# Nanobody substitutions at the interface with Trafficking protein particle complex subunit 2-like protein

The target is Trafficking protein particle complex subunit 2-like protein from Hemiptera.

Target sequence: MAVCIAVIGKENAPKYVACYEPEEELDFHYKVHMSLDIIQEKLQPEKRVEDLYLGLLYSTEEHRLYGYVTNTKIKFVVVFKSTSLPRENEIKAMMKNIHSAYIDVICNPFYIPGEMIKSKKFDKSAKSMLTRSSTKEN

Starting nanobody, numbered sequentially along the chain: EVQLVESGGGLVQAGGSLRLSCVASGIIFETHTMAWYRQPPGNERDWVATIYKTRTAYADSVKGRFTVSRDNAKNTLYLQMNSLEPEDTATYYCWDFTHQIWGQGTLVTVSS

Predicted complex (target, then binder):
Amino acid sequence: MAVCIAVIGKENAPKYVACYEPEEELDFHYKVHMSLDIIQEKLQPEKRVEDLYLGLLYSTEEHRLYGYVTNTKIKFVVVFKSTSLPRENEIKAMMKNIHSAYIDVICNPFYIPGEMIKSKKFDKSAKSMLTRSSTKEN
Amino acid sequence: EVQLVESGGGLVQAGGSLRLSCVASGIIFETHTMAWYRQPPGNERDWVATIYKTRTAYADSVKGRFTVSRDNAKNTLYLQMNSLEPEDTATYYCWDFTHQIWGQGTLVTVSS
Repeated sequence: MAVCIAVIGKENAPKYVACYEPEEELDFHYKVHMSLDIIQEKLQPEKRVEDLYLGLLYSTEEHRLYGYVTNTKIKFVVVFKSTSLPRENEIKAMMKNIHSAYIDVICNPFYIPGEMIKSKKFDKSAKSMLTRSSTKEN
Repeated sequence: EVQLVESGGGLVQAGGSLRLSCVASGIIFETHTMAWYRQPPGNERDWVATIYKTRTAYADSVKGRFTVSRDNAKNTLYLQMNSLEPEDTATYYCWDFTHQIWGQGTLVTVSS
């Protein structure tokens, strides 16, 4: 399960960011923006790679950040705890589910390009993939 | 409805300073994560700074020159910008993480 999910527009403005823990929002926000530079570097090599899934972008002792980019340059960044990192096939499946949910958003003719994602269906789907990142207190 | 309104932009000479304000119409709770972004003309929107309670984070390009702060009594977010460079020319936007909304922006032009 992810501790943070971010959808970043082609102009690098956030379109959606979700995590449960208010105390960690700043840290995740910072790490997501650090990872955008890494995404840009991965997209710069001589030729474009056709694989939308970028894999591991950035890692700290506590977290691993994984990336995915659509053909329209919409970026997904997903943060995991290092201690509960899913298998890579599960991470790929999660990215494809986010992409599918995102497609449902943009196929709505009332969605205004460039606006934040306000879809309750998208929000529910993204939040179903989240878990709390904080250590439980017992 | 919650709205964010930026102000304080204008024309300033290189090396100068400006202070931007972002006033919430409605309520900004002191526990909101707030951020500044900027969009240079014809370019992508760049993250500038984020604040949560007393904790802050900055993009490398502004670290040491810009300071984000908040006044919860006034429902106002500030960006103090010092040692401005022509590369800082952009429309500056505030963003509320909790409501996931943007302000309309305020233009800052730094002339050489």

All structures and binding outcomes here are computed predictions, with no affinity measurements behind them.

## CDR2 and the target's helical surface

The first variant carries Y52R in CDR2, where the tyrosine rests against target P22, E23 and L26. It is expected to be a stronger binder and becomes the working design. The arginine keeps those contacts, hydrogen-bonds to the backbone of target P22 and forms salt bridges with E23 and E25. A long, positively charged side chain plausibly suits this acidic patch.

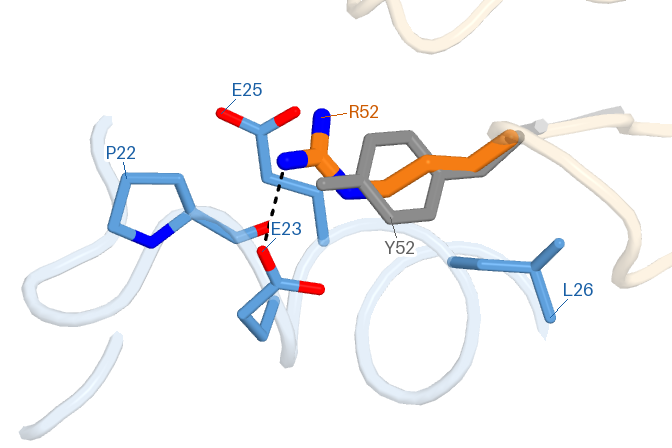
Y52R beside target P22, E23, E25 and L26, with the old side chain gray, the new one orange and target residues blue. Only one of the repeated predictions is pictured each time, with dashes for its possible hydrogen bonds; some don't hold up in repeat predictions, and the text doesn't count them.

T50D replaces a CDR2 threonine that touches target L26 and hydrogen-bonds to H29. A weaker binder is expected. The aspartate retains both contacts, so the cost may come from placing a negative charge beside a leucine and near target E25.

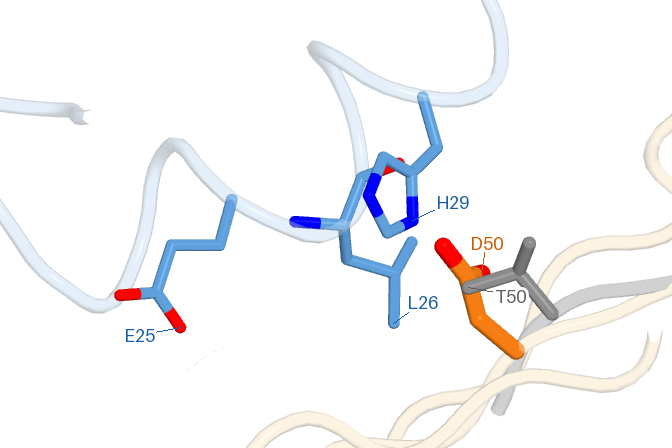
T50D with target E25, L26 and H29.

## CDR3 and neighboring CDR positions

T98A+Q100V changes two CDR3 residues. T98 only grazes target E25, while Q100 lies against target Y16, V17 and M116 and hydrogen-bonds to the V17 backbone. Predicted binding is about the same, and the pair is not kept. A98 makes no lasting contact, and V100 trades the glutamine's contacts for one with target P14. That nonpolar contact may compensate for the losses.

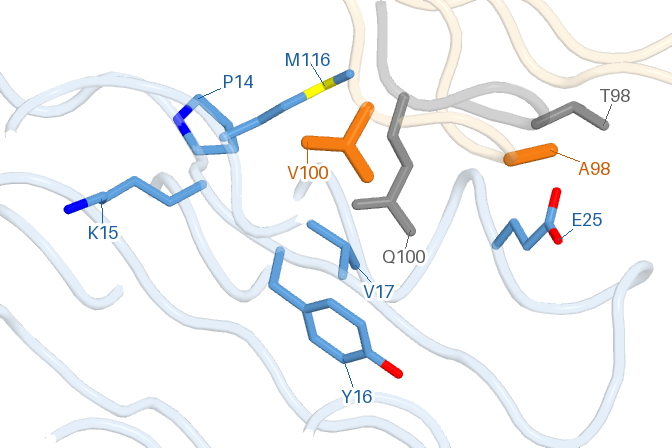
T98A+Q100V with target P14, Y16, V17, E25 and M116.

In R55H+F97K, the CDR2 arginine being replaced touches target L26, and the CDR3 phenylalanine touches target V17, C19, E25 and H29. This variant is expected to bind more weakly. H55 still meets L26, while K97 forms a salt bridge with E25 but loses C19 and H29. The new charge pair is evidently not enough, although either substitution could be responsible.

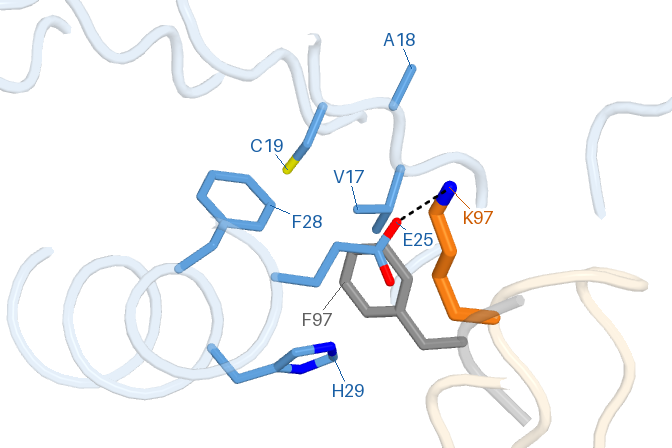
F97K with target V17, C19, E25 and H29.

A35D+F97I replaces the same phenylalanine along with a CDR1 alanine that just brushes target H29. The prediction is for a weaker binder. I97 keeps target V17, E25 and H29 but loses C19. D35 hydrogen-bonds to H29, while binder Y37 stops packing against that histidine. The aspartate may disturb an existing contact, but its effect cannot be separated from the isoleucine's.

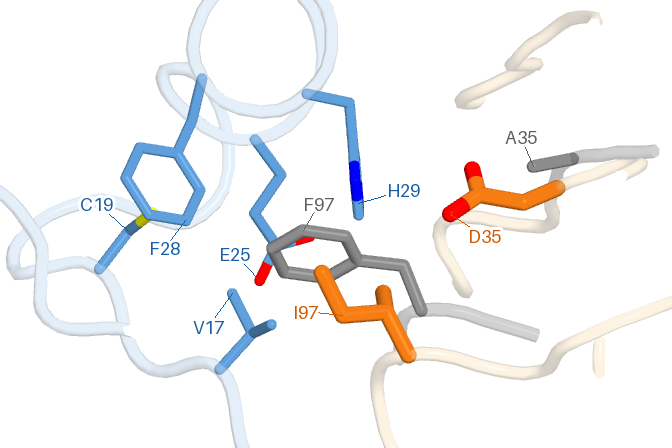
A35D+F97I with target V17, C19, E25 and H29.

## The CDR2 and CDR3 contact patches

R52S replaces the arginine that contacts target P22, E23, E25 and L26. The variant is expected to be a weaker binder. Serine touches only L26 and is probably too short to reach the rest of the patch.

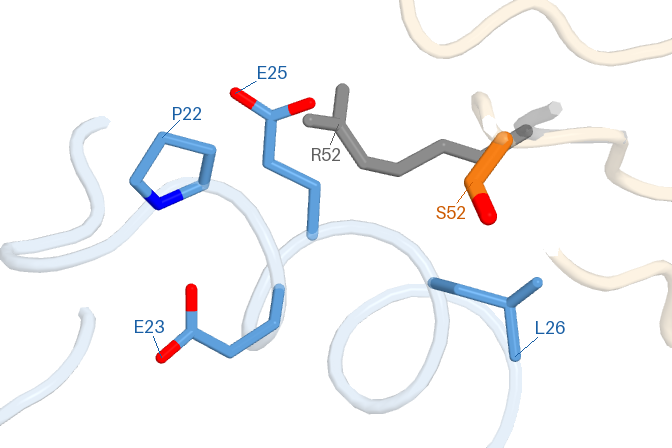
R52S with target P22, E23, E25 and L26.

At the base of CDR3, W95Y alters a tryptophan that sits against target P14, V17 and H29. Binding is predicted to weaken. The tyrosine retains only H29, and its hydroxyl may be poorly accommodated on this largely nonpolar surface.

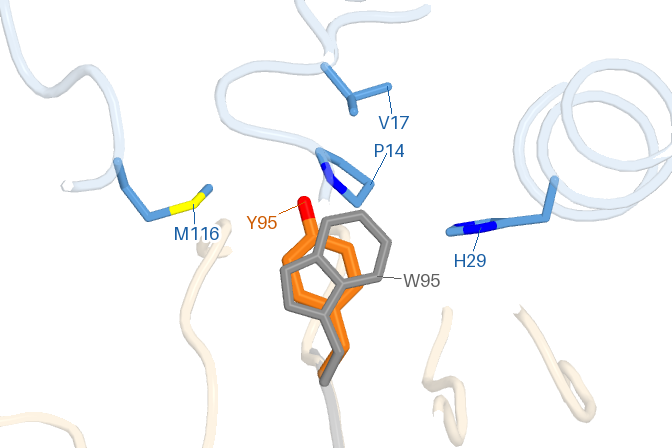
W95Y with target P14, V17, H29 and M116.

F97S+Q100D replaces the ring that meets target V17, C19, E25 and H29, together with the glutamine beside target Y16, V17 and M116. A far weaker binder is expected. The model cannot place this nanobody reliably, so no new contacts can be assigned. Shortening both side chains may leave CDR3 with too little hold on the target.

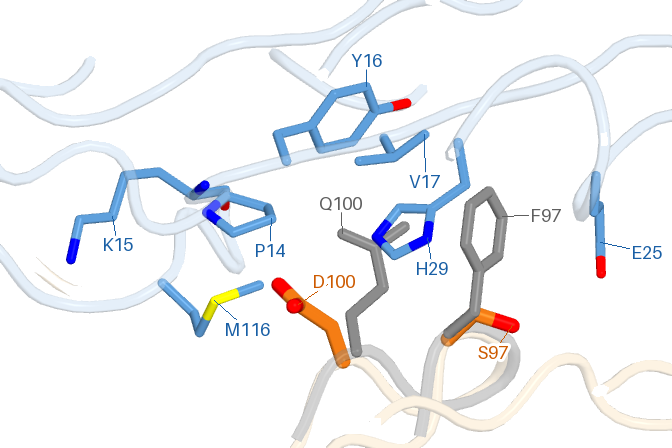
F97S+Q100D laid onto the earlier design's pose, with target Y16, V17, E25, H29 and M116.

Q100W changes that glutamine alone, including the side chain that contacts target Y16, V17 and M116. This variant is expected to be a much weaker binder. Tryptophan keeps Y16, M116 and the hydrogen bond to the V17 backbone, and reaches target D123, though it no longer packs against V17. These contacts do not explain so large a drop; the ring may simply be too bulky.

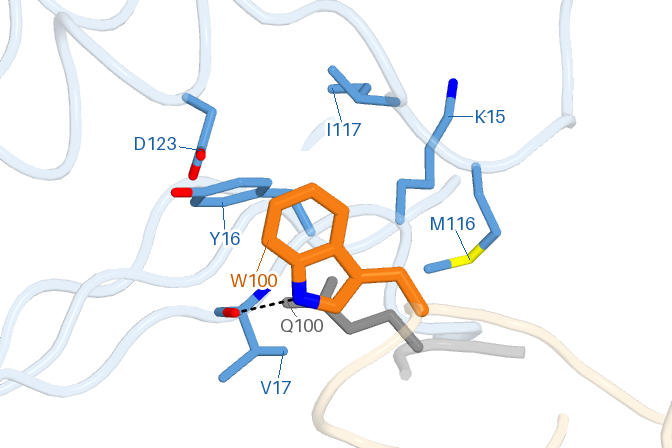
Q100W with target Y16, V17, M116 and D123.

R52L puts leucine in place of the arginine that touches target P22 and L26 and pairs with E23 and E25. Expected binding is essentially unchanged, and the working design keeps R52. Leucine contacts only P22, while binder F97 gains target F28 and binder Q100 gains a backbone hydrogen bond to target K118. The salt bridges thus appear dispensable, perhaps because nonpolar contact and these shifts make up for them.

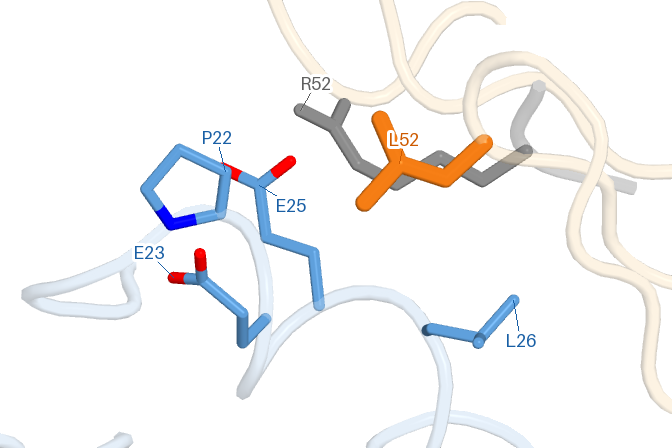
R52L with target P22, E23, E25 and L26.

Q100A trims the glutamine that lies along target Y16, V17 and M116. The result is expected to be a far weaker binder. Alanine only skims target M116 and K118, and the hydrogen bond is gone. Binder W95 also loses target H29, and binder F97 loses target C19. Since valine was tolerated alongside T98A without that hydrogen bond, insufficient side-chain volume is the likelier cause.

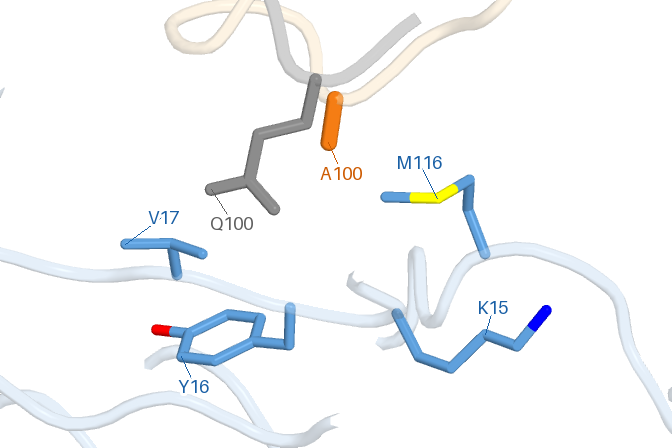
Q100A with target K15, Y16, V17 and M116.

R55W replaces the CDR2 arginine whose only contact is target L26. Predicted binding falls sharply. No dependable bound arrangement emerges, so the reason is uncertain. A large, rigid ring may not fit where the flexible arginine lies, and the positive charge near target E23 and D27 is also removed.

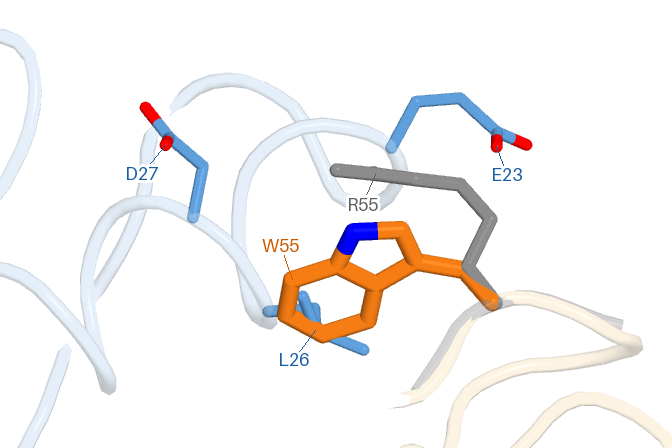
R55W laid onto the earlier design's pose, with target E23, L26 and D27.

R52G removes the side chain spanning target P22, E23, E25 and L26. This is expected to give a weaker binder. Glycine makes only marginal contact with L26 and, like serine, probably leaves the patch uncovered.

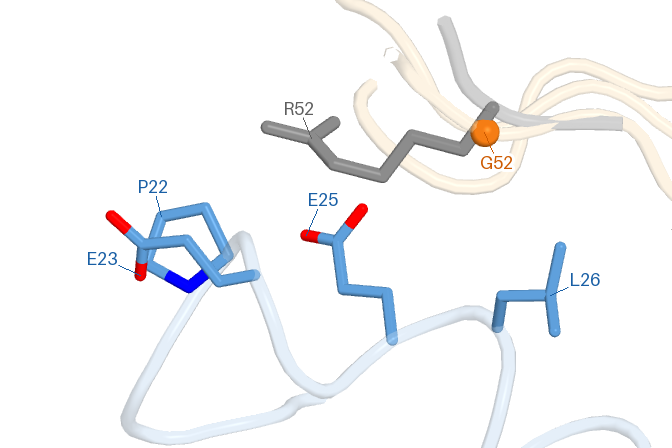
R52G with target P22, E23, E25 and L26.

## Around target H29 and E25

A35E lengthens the CDR1 alanine that lightly touches target H29. The variant is expected to be a weaker binder. Glutamate hydrogen-bonds to H29, but binder Y37 loses its packing there, just as it does with D35. An acidic side chain at this position seems to compete with the framework tyrosine for the histidine.

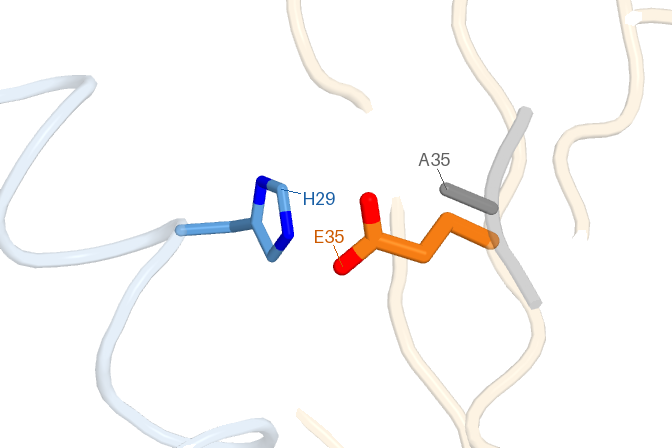
A35E with target H29.

W95F substitutes phenylalanine for the tryptophan against target P14, V17 and H29. A stronger binder is expected, and this variant becomes the working design. F95 touches target V17, H29 and M116, while binder F97 gains target A18 and F28. A compact ring without tyrosine's hydroxyl may let CDR3 settle more closely on the nonpolar surface. Binder Y37 loses target H33 here, as in many variants predicted to be weaker, so that loss is a poor guide to the outcome.

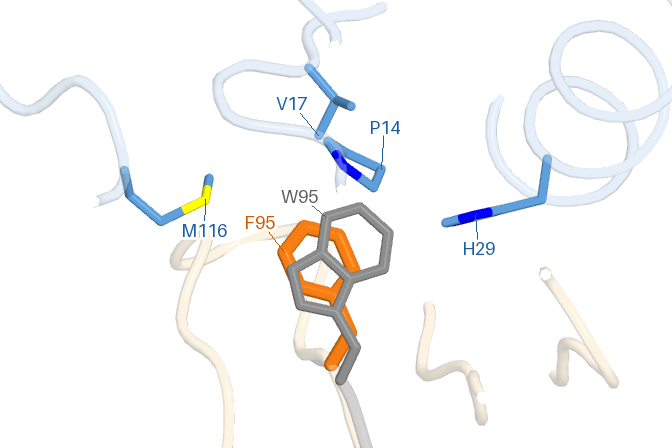
W95F with target P14, V17, H29 and M116.

R52K exchanges one basic residue for another. In the current working design, the arginine touches target P22 and L26 without its earlier salt bridges. The lysine variant is expected to bind more weakly. It keeps P22 and forms a salt bridge with target E25, but loses L26. Together with the leucine result, this suggests that side-chain shape matters here and that positive charge is not sufficient.

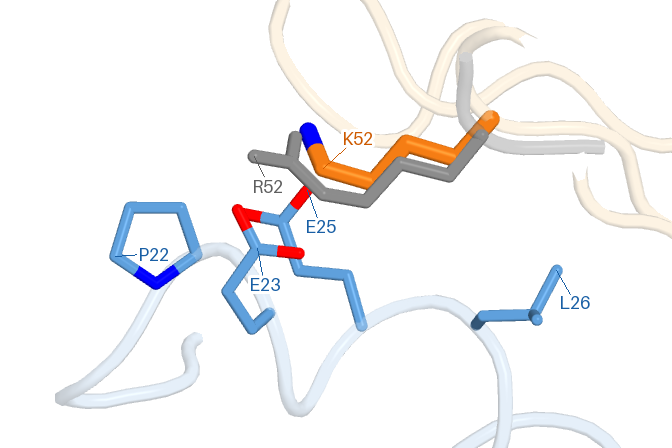
R52K with target P22, E23, E25 and L26.

H32S+F97N replaces a CDR1 histidine with no persistent target contact and the phenylalanine that now touches target V17, A18, C19, E25, F28 and H29. The variant is expected to be a stronger binder and is carried forward. S32 also makes no stable contact. N97 gives up most of the ring's packing but hydrogen-bonds to target E25 and H29, and binder R55 gains a salt bridge with target D27. A neutral amide may suit these two polar partners, although S32 could contribute indirectly and neither substitution is tested alone.

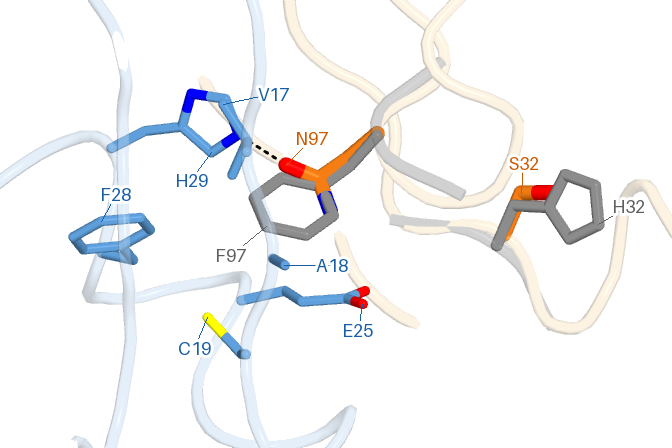
H32S+F97N with target V17, C19, E25, F28 and H29.

## What the target wants from a binder

The best design overall carries H32S+Y52R+W95F+F97N. It is expected to be a far stronger binder than the starting nanobody, and its interface is modelled with confidence.

Final sequence: EVQLVESGGGLVQAGGSLRLSCVASGIIFETSTMAWYRQPPGNERDWVATIRKTRTAYADSVKGRFTVSRDNAKNTLYLQMNSLEPEDTATYYCFDNTHQIWGQGTLVTVSS

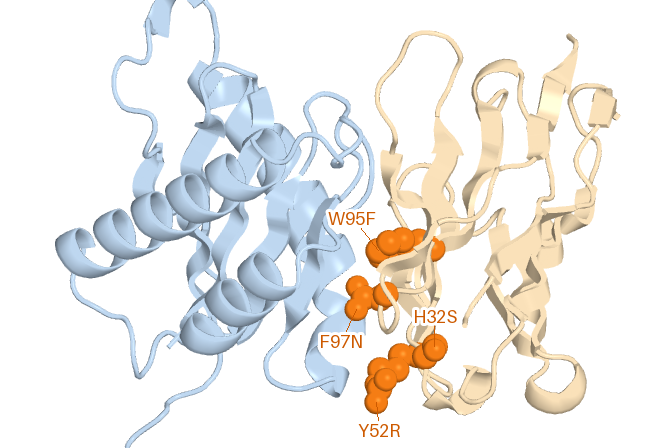
The whole final complex, with the target pale blue, the binder pale orange and side chains that differ from the start shown as orange spheres.

Along the target's helical surface, the predictions favor arginine at binder position 52, covering target P22 and L26. Leucine is comparable, while serine, glycine and lysine do less well. They also favor keeping binder T50 against target L26, and binder R55 beside target L26 and D27.

In CDR3, the predictions favor phenylalanine at 95, against target H29 and M116, over tryptophan or tyrosine. Asparagine at 97, bonding to target E25 and H29, is favored in combination with binder S32. Position 100 appears to need a medium-sized side chain, with glutamine fitting along target Y16, V17 and M116.

Unvaried binder residues supply much of the remaining modelled interface. T33 bonds to target E25, Y37 and W47 meet target H29, R45 pairs its backbone with target E11, and W102 covers target P14 and M116.

The predictions argue against acidic residues at binder positions 35 and 50, tryptophan at 55, and either alanine or tryptophan at 100. Across these variants, an added salt bridge or hydrogen bond does not by itself improve predicted binding; the side chain also has to fit its neighbors.